Side-chain replacements in a minibinder against an RlpA-like protein

The target, an RlpA-like double-psi beta-barrel domain-containing protein from Microthrixaceae, possibly represented by only one domain: MPTRLNLRRLLGGAAALLLAATGCVSAPRSSTTHYQSGAASYYHVGGGTVAFPRVRTSNGCAHRTAAPGTVLQLRRGNRSTTCVVNDRGPFIRGRIVDLQAHQFRQLGPLSAGVLRGVEVRY

The starting binder, a 64-residue miniprotein: MKKEVEKIFKEIFKKYGTDIAYMILPMEDGSILIAYGKDGEDKKEKYSNLTLEEAEKIAKKIFA

The site on the target consisted almost entirely of loops. It included Y43, a stretch containing T49, V50, A51, P53 and R54, then R64, and a longer stretch containing D87, R88, P90, F91, I92, R93 and R95, with D98 on a strand. All structures and binding outcomes described here came from computation, and none was measured.

Each mutant of the binder was compared with the reference, meaning the best design up to that point. The first reference was the starting binder, which could not be placed on the target with confidence.

The first mutant, A21L/A35L/K44R, was predicted to be strongly beneficial. A defined complex appeared. The binder's L21, in a loop, lay against target F91 and R93, while L35, on the second strand, lay against target R88 and F91. Leucine reaches farther than alanine and can cover both an aromatic ring and the hydrocarbon stem of an arginine. On the third strand, the binder's R44 formed a salt bridge with target D87 and a hydrogen bond to the backbone of target T49. Each replacement plausibly helped, although their shares could not be separated. All three were carried into the new reference.

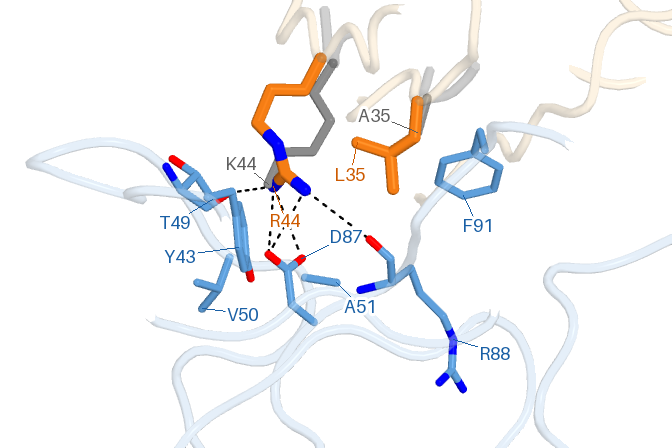
Binder replacements K44R and A35L near target T49, D87, R88 and F91, with old side chains gray, new ones orange and target residues blue. Only one of the repeated predictions is pictured each time, with dashes for its possible hydrogen bonds; the discussion ignores those that don't recur across predictions.

F13A/G37P/D42Q gave much weaker predicted binding and was dropped. Binder position 13, in the first helix, stayed off the target. On the second strand, G37 had only grazed target F91 and I92, whereas proline pressed against F91. Q42, on the third strand, kept the aspartate's contact with target P90 and its hydrogen bond to the F91 backbone, added packing with F91 and I92, and removed a negative charge near target D98. The binder's D19 also gained contact with target R93. These gains did not explain the loss, though proline, which lacks a backbone NH, may have disturbed the strand.

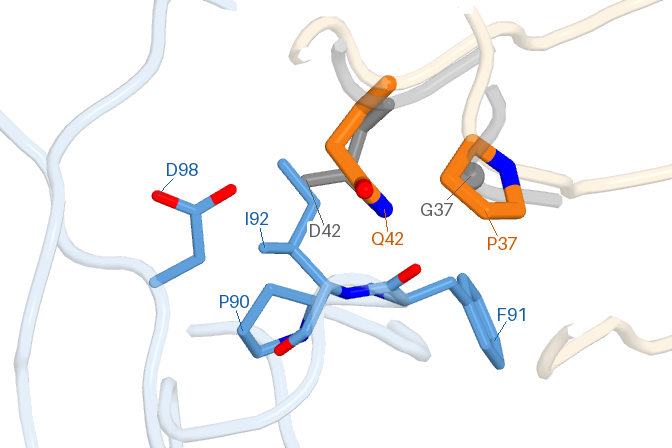
D42Q and G37P beside target P90, F91, I92 and D98.

K10R/I24Y/E41Q was predicted to be deleterious and was not kept. Binder positions 10 and 24 made no lasting contact before or after, and position 41 brushed target I92 with either side chain. However, the binder's L25 lost its packing with target R88. The bulky tyrosine next to it may have shifted the first strand.

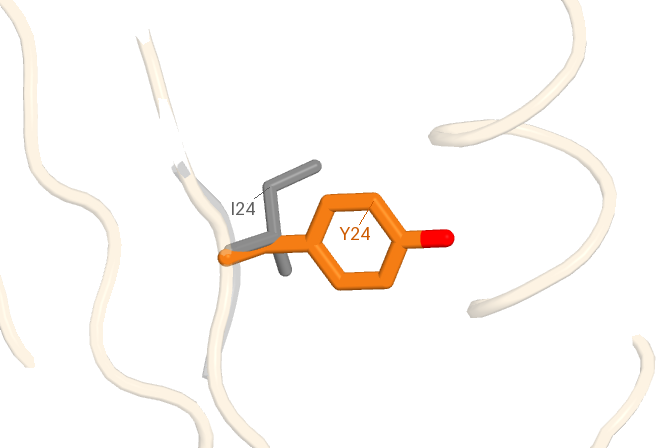
I24Y in the binder, with no target residue near enough to draw.

Predicted binding fell sharply with M27E/E28I/G37A, and the reference stood. The mutant had no reliable placement on the target. In the reference, the binder's M27, on the first strand, had rested on target A51, and E28, in the following loop, had formed a salt bridge with target R54. The replacements put a charge at a nonpolar contact and removed one from an ion pair, besides adding a methyl group at position 37. Any of these could have mattered.

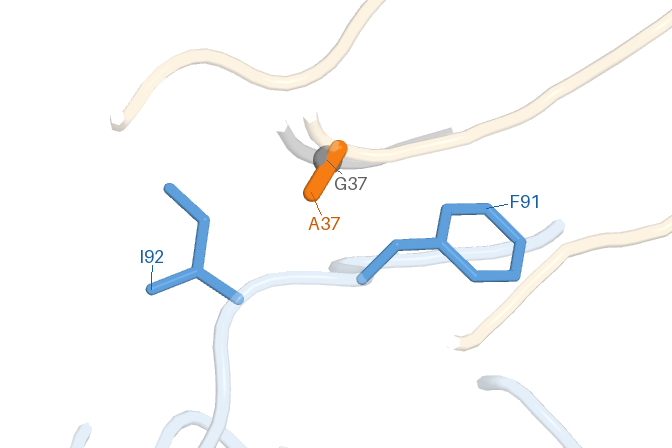
G37A beside target F91 and I92.

G37N/D42N/R44S was predicted to be strongly deleterious. Again no dependable complex emerged, and the mutant was discarded. Serine is short and uncharged, so it could not reproduce the salt bridge from binder R44 to target D87. Asparagine at 37 also added bulk close to target F91, while asparagine at 42 kept roughly the aspartate's shape.

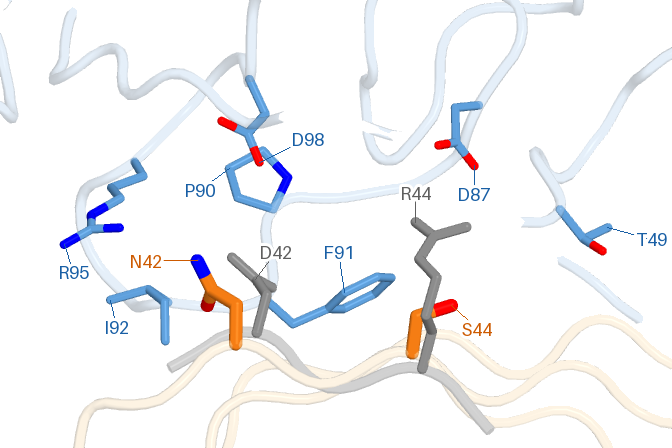
D42N and R44S laid onto the reference pose, near target T49, D87, P90, F91 and D98.

For E6M/L21F/E41W, predicted binding was far weaker, so nothing was retained. The binder's position on the target became uncertain. Its helical E6 had been outside the interface, but L21 had fitted against target F91 and R93, and E41 had skimmed target I92. Large, rigid rings at 21 and 41 may have crowded this target loop.

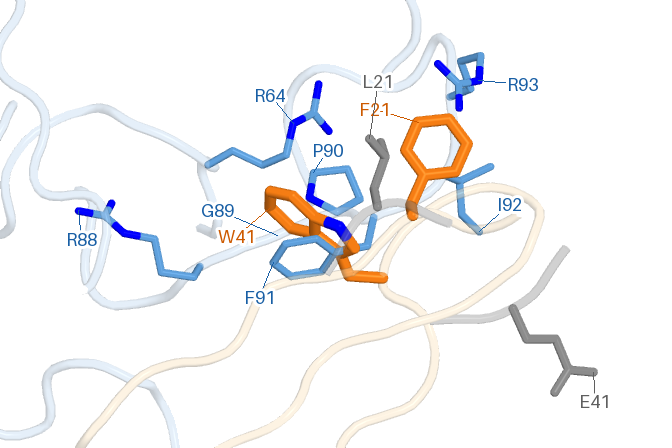
L21F and E41W laid onto the reference pose, around target F91, I92 and R93.

E6F/R44L was also predicted to be highly deleterious and was set aside. No convincing complex was found. Since binder E6 had not engaged the target, R44L was the likelier cause: a leucine side chain offers neither a charge for target D87 nor a hydrogen-bond donor for the T49 backbone.

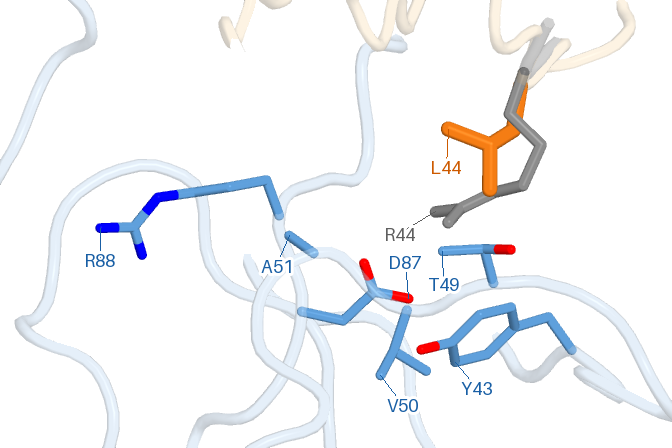
R44L laid onto the reference pose, near target T49, D87 and R88.

With E28D/E56K, predicted binding was stronger. The binder's D28 kept the salt bridge with target R54 but gave up the packing that the longer glutamate had made there. Position 56, in the second helix, remained clear of the target. Aspartate may have held the ion pair with less flexibility, or lysine may have acted through the binder's fold or overall charge; the contacts did not settle this. Both replacements entered the reference.

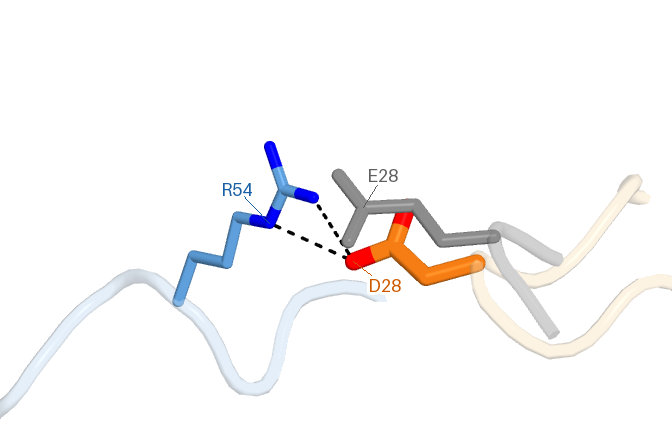
E28D beside target R54.

D19N/G37A/D42Q weakened predicted binding greatly and was rejected. The backbone of binder D19, in a loop, had hydrogen-bonded to target R93, whereas N19 hardly reached that residue. The binder's A37 gained packing with target F91, and Q42 added contact with target I92 and a hydrogen bond to D98. As before, extra contacts at 37 and 42 accompanied a worse result. Loosening at R93 or a poor fit for any side chain at 37 could have outweighed them.

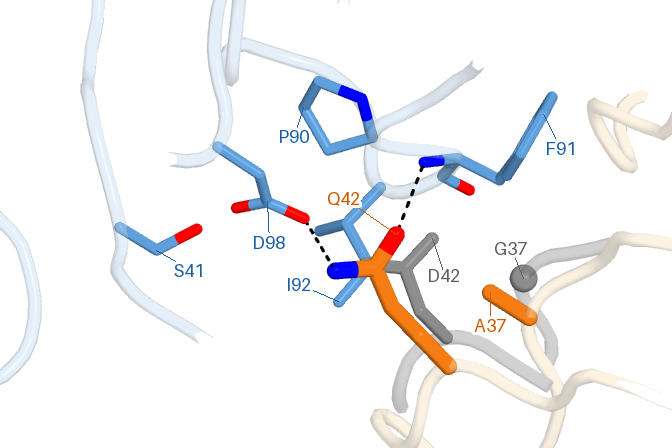
D42Q and G37A near target P90, F91, I92 and D98.

D42N/K61R was predicted to be neutral, leaving the reference unchanged. The binder's N42 preserved the packing with target P90 and the hydrogen bond to the F91 backbone, and position 61, in the second helix, stayed away from the target. Removing the negative charge near target D98 brought no evident gain, suggesting that the repulsion cost little. This also made D42N an unlikely cause of the earlier loss with G37N/D42N/R44S.

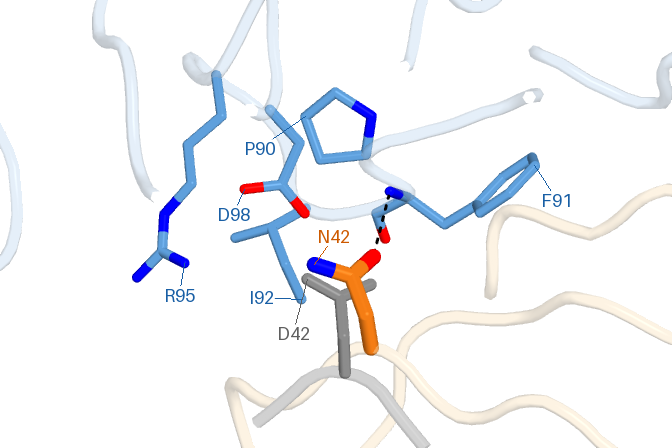
D42N among target P90, F91, I92, R95 and D98.

Y22V/M27P/R44N had a large deleterious effect on predicted binding and went no further. Its docking was unresolved. Binder Y22 had touched target F91 only lightly, but proline at 27 removed the methionine that covered target A51 and may have distorted the first strand. Asparagine at 44 can donate hydrogen bonds, yet lacks the reach and charge that arginine brought to target D87.

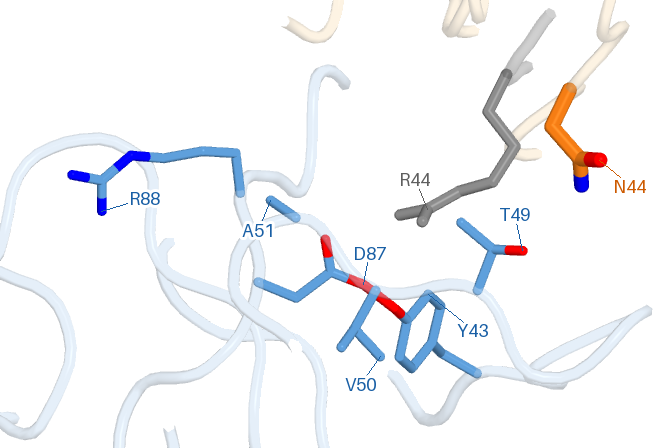
R44N near target T49, D87 and R88.

Predicted binding for D19E/L25R/G40P was much weaker, and the reference was retained. No trustworthy pose remained. Binder L25 had lain along target R88, so arginine there would bring two positive charges together. Proline would constrain the binder loop at G40, which had passed lightly over target I92 and R95, and glutamate lengthened the side chain near target R93.

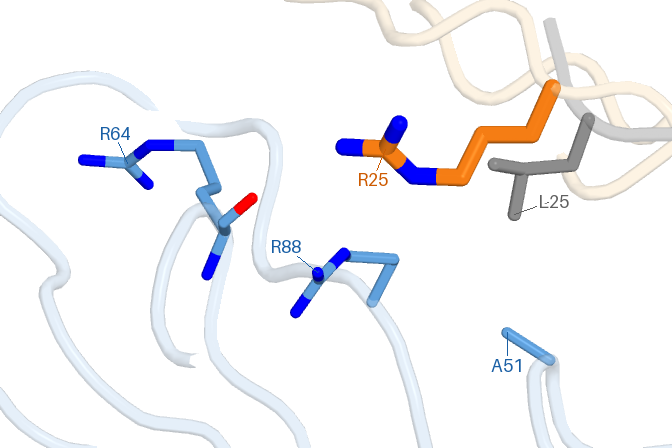
L25R laid onto the reference pose, near target A51, R64 and R88.

L33Y/E41Q/R44V was predicted to be severely deleterious and was not adopted. This mutant also lacked a settled placement. The binder's L33, on the second strand, and E41 had made only marginal contacts, with target A51 and I92 respectively. Valine at 44 removed the side-chain chemistry needed for target D87 and T49, a plausible main cause, although crowding by tyrosine was also possible.

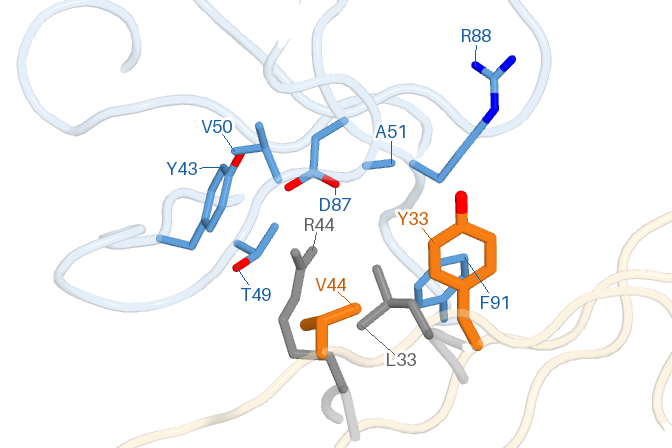
R44V and L33Y near target T49, A51, D87 and R88.

L21A/L35S made predicted binding far weaker and was abandoned. Shrinking both binder leucines removed much of the nonpolar surface that had met target F91, R88 and R93, and the complex was no longer well defined. R44 was still present, so that arginine was evidently insufficient to hold the modelled interface without the leucine pair.

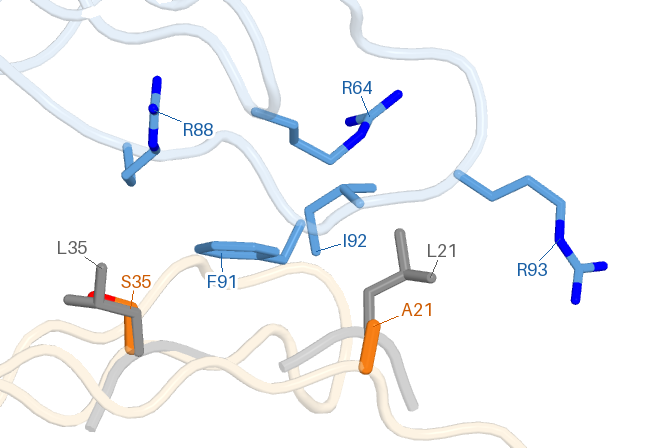
L21A and L35S near target R88, F91 and R93.

E41I/R44K, too, was predicted to be strongly deleterious, and the reference stayed. Although lysine preserved the positive charge at binder position 44, no secure pose resulted. Arginine's broad guanidinium group may be better able to engage target D87 and the T49 backbone together. Isoleucine at 41, near target I92, could also have contributed.

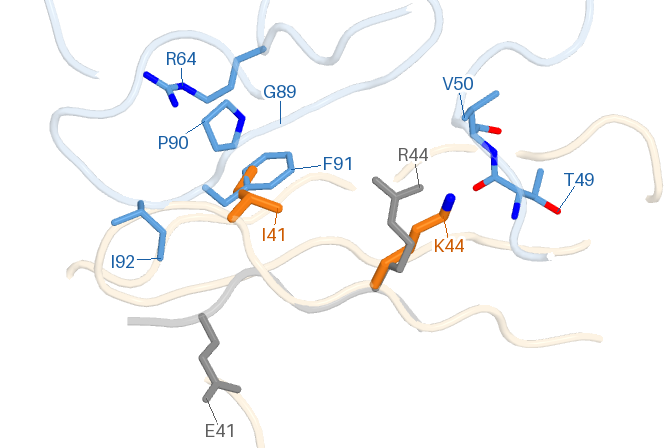
R44K and E41I laid onto the reference pose, near target T49, P90, F91 and I92.

L21E/L35A/D42N showed much weaker predicted binding and was passed over. The binder's E21 still met target F91 and formed a new salt bridge with target R64, but lost R93, as did the backbone of binder D19. A35 retained target F91 but no longer reached R88. N42 kept its usual contacts and had appeared harmless earlier, pointing to the leucine replacements. The new ion pair apparently could not make up for the lost contacts.

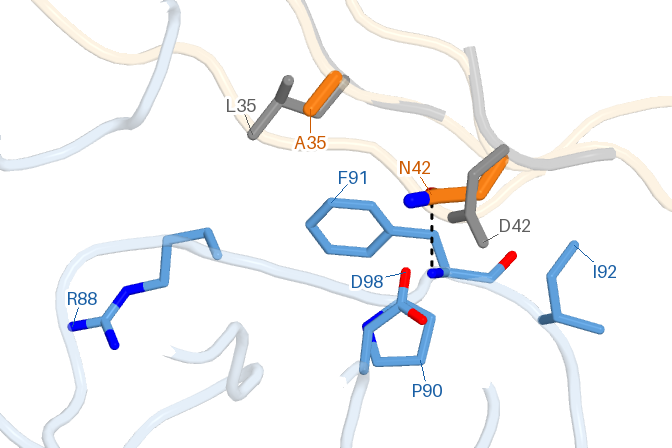
D42N and L35A near target R88, P90, F91 and D98.

L25E/L33E was predicted to be very deleterious and was not carried forward. The binder could no longer be positioned reliably. Glutamate might seem a good partner for target R88, but binder L25 had probably been using that arginine's nonpolar stem, and L33 had sat at the edge of target A51. Partly burying two carboxylates there was probably costly.

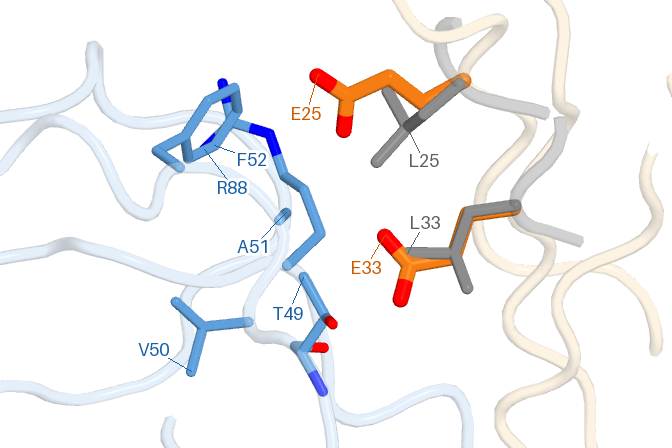
L25E and L33E laid onto the reference pose, near target V50, A51 and R88.

M23E/D28E/L35A lowered predicted binding considerably, so the reference held. Binder M23, on the first strand, and L35 had each packed with both target R88 and F91, and their replacements kept only F91. E28 retained the salt bridge and regained packing with target R54, and binder D42 gained packing with target F91. The loss most plausibly came from uncovering R88, with which E23 formed no salt bridge, though reversing E28D may have added to it.

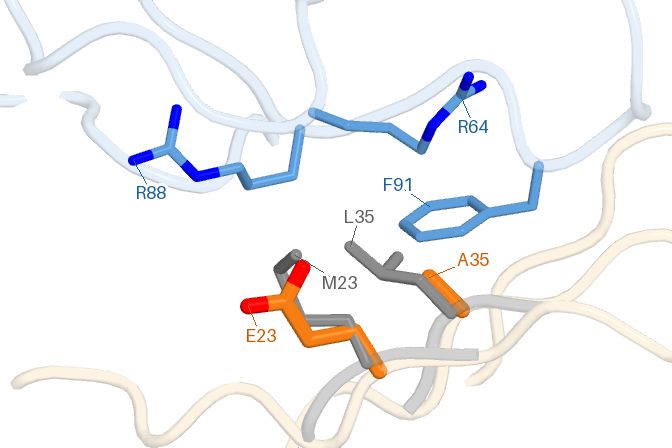
M23E and L35A near target R64, R88 and F91.

F13A/P26E/F63L was predicted to be beneficial and became the reference. None of these binder positions, in the first helix, first strand and second helix respectively, had a persistent target contact before or after, so the gain was presumably indirect. Replacing proline may have made the strand between binder L25 and M27 more regular, and the smaller helical side chains may have adjusted the core. The result also suggested that F13A had not driven the earlier loss with F13A/G37P/D42Q.

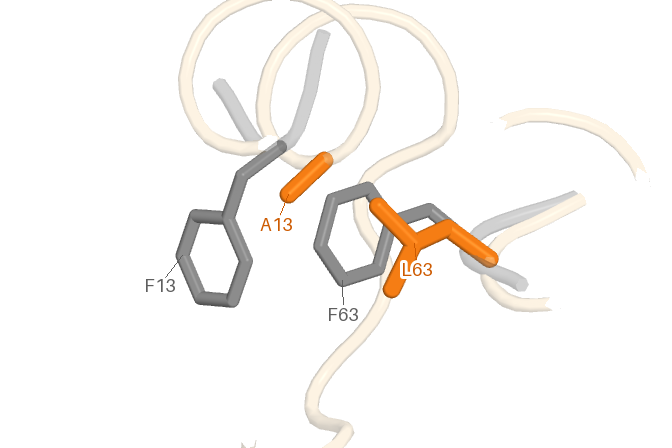
F13A and F63L in the binder, with no target residue within drawing distance.

That mutant was the best design overall. It carried F13A/A21L/P26E/E28D/A35L/K44R/E56K/F63L, with a confidently modelled interface and far stronger predicted binding than the start.

The final binder sequence: MKKEVEKIFKEIAKKYGTDILYMILEMDDGSILILYGKDGEDKREKYSNLTLEEAKKIAKKILA

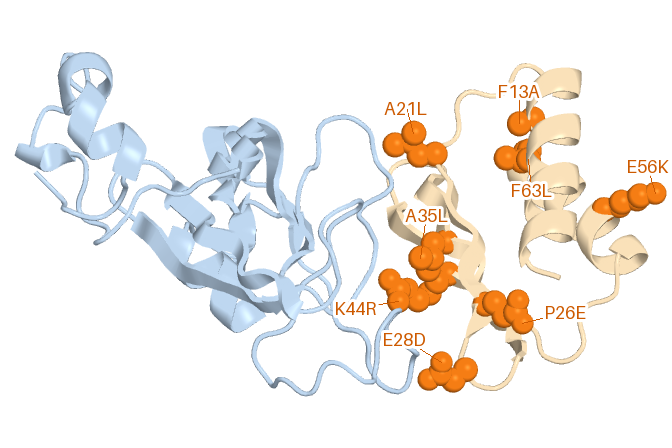
The final complex, with the target pale blue, the binder pale orange and side chains that differ from the start as orange spheres.

The predictions favored a binder with a flexible nonpolar face over target F91 and the neighboring arginines. In the final model, binder L21 covered target F91 and R93, M23 and L35 covered R88 and F91, L25 met A51 and R88, and M27 met A51 and P53. Polar anchors surrounded this face. Binder R44 paired with target D87 and hydrogen-bonded to the T49 and R88 backbones, D28 paired with target R54, and D19 engaged target R93 through its backbone and a salt bridge. At binder position 42, aspartate or asparagine suited target P90 and the F91 backbone.

The predictions disfavored charged or small side chains in the nonpolar face, even next to a target arginine, along with any replacement tried for binder R44 or G37, and mutants that brought large rings to positions 21 and 41. Because replacements always came in groups, these preferences were inferences from recurring patterns. Overall, the models favored keeping the nonpolar cover and its anchors intact over adding new contacts around them.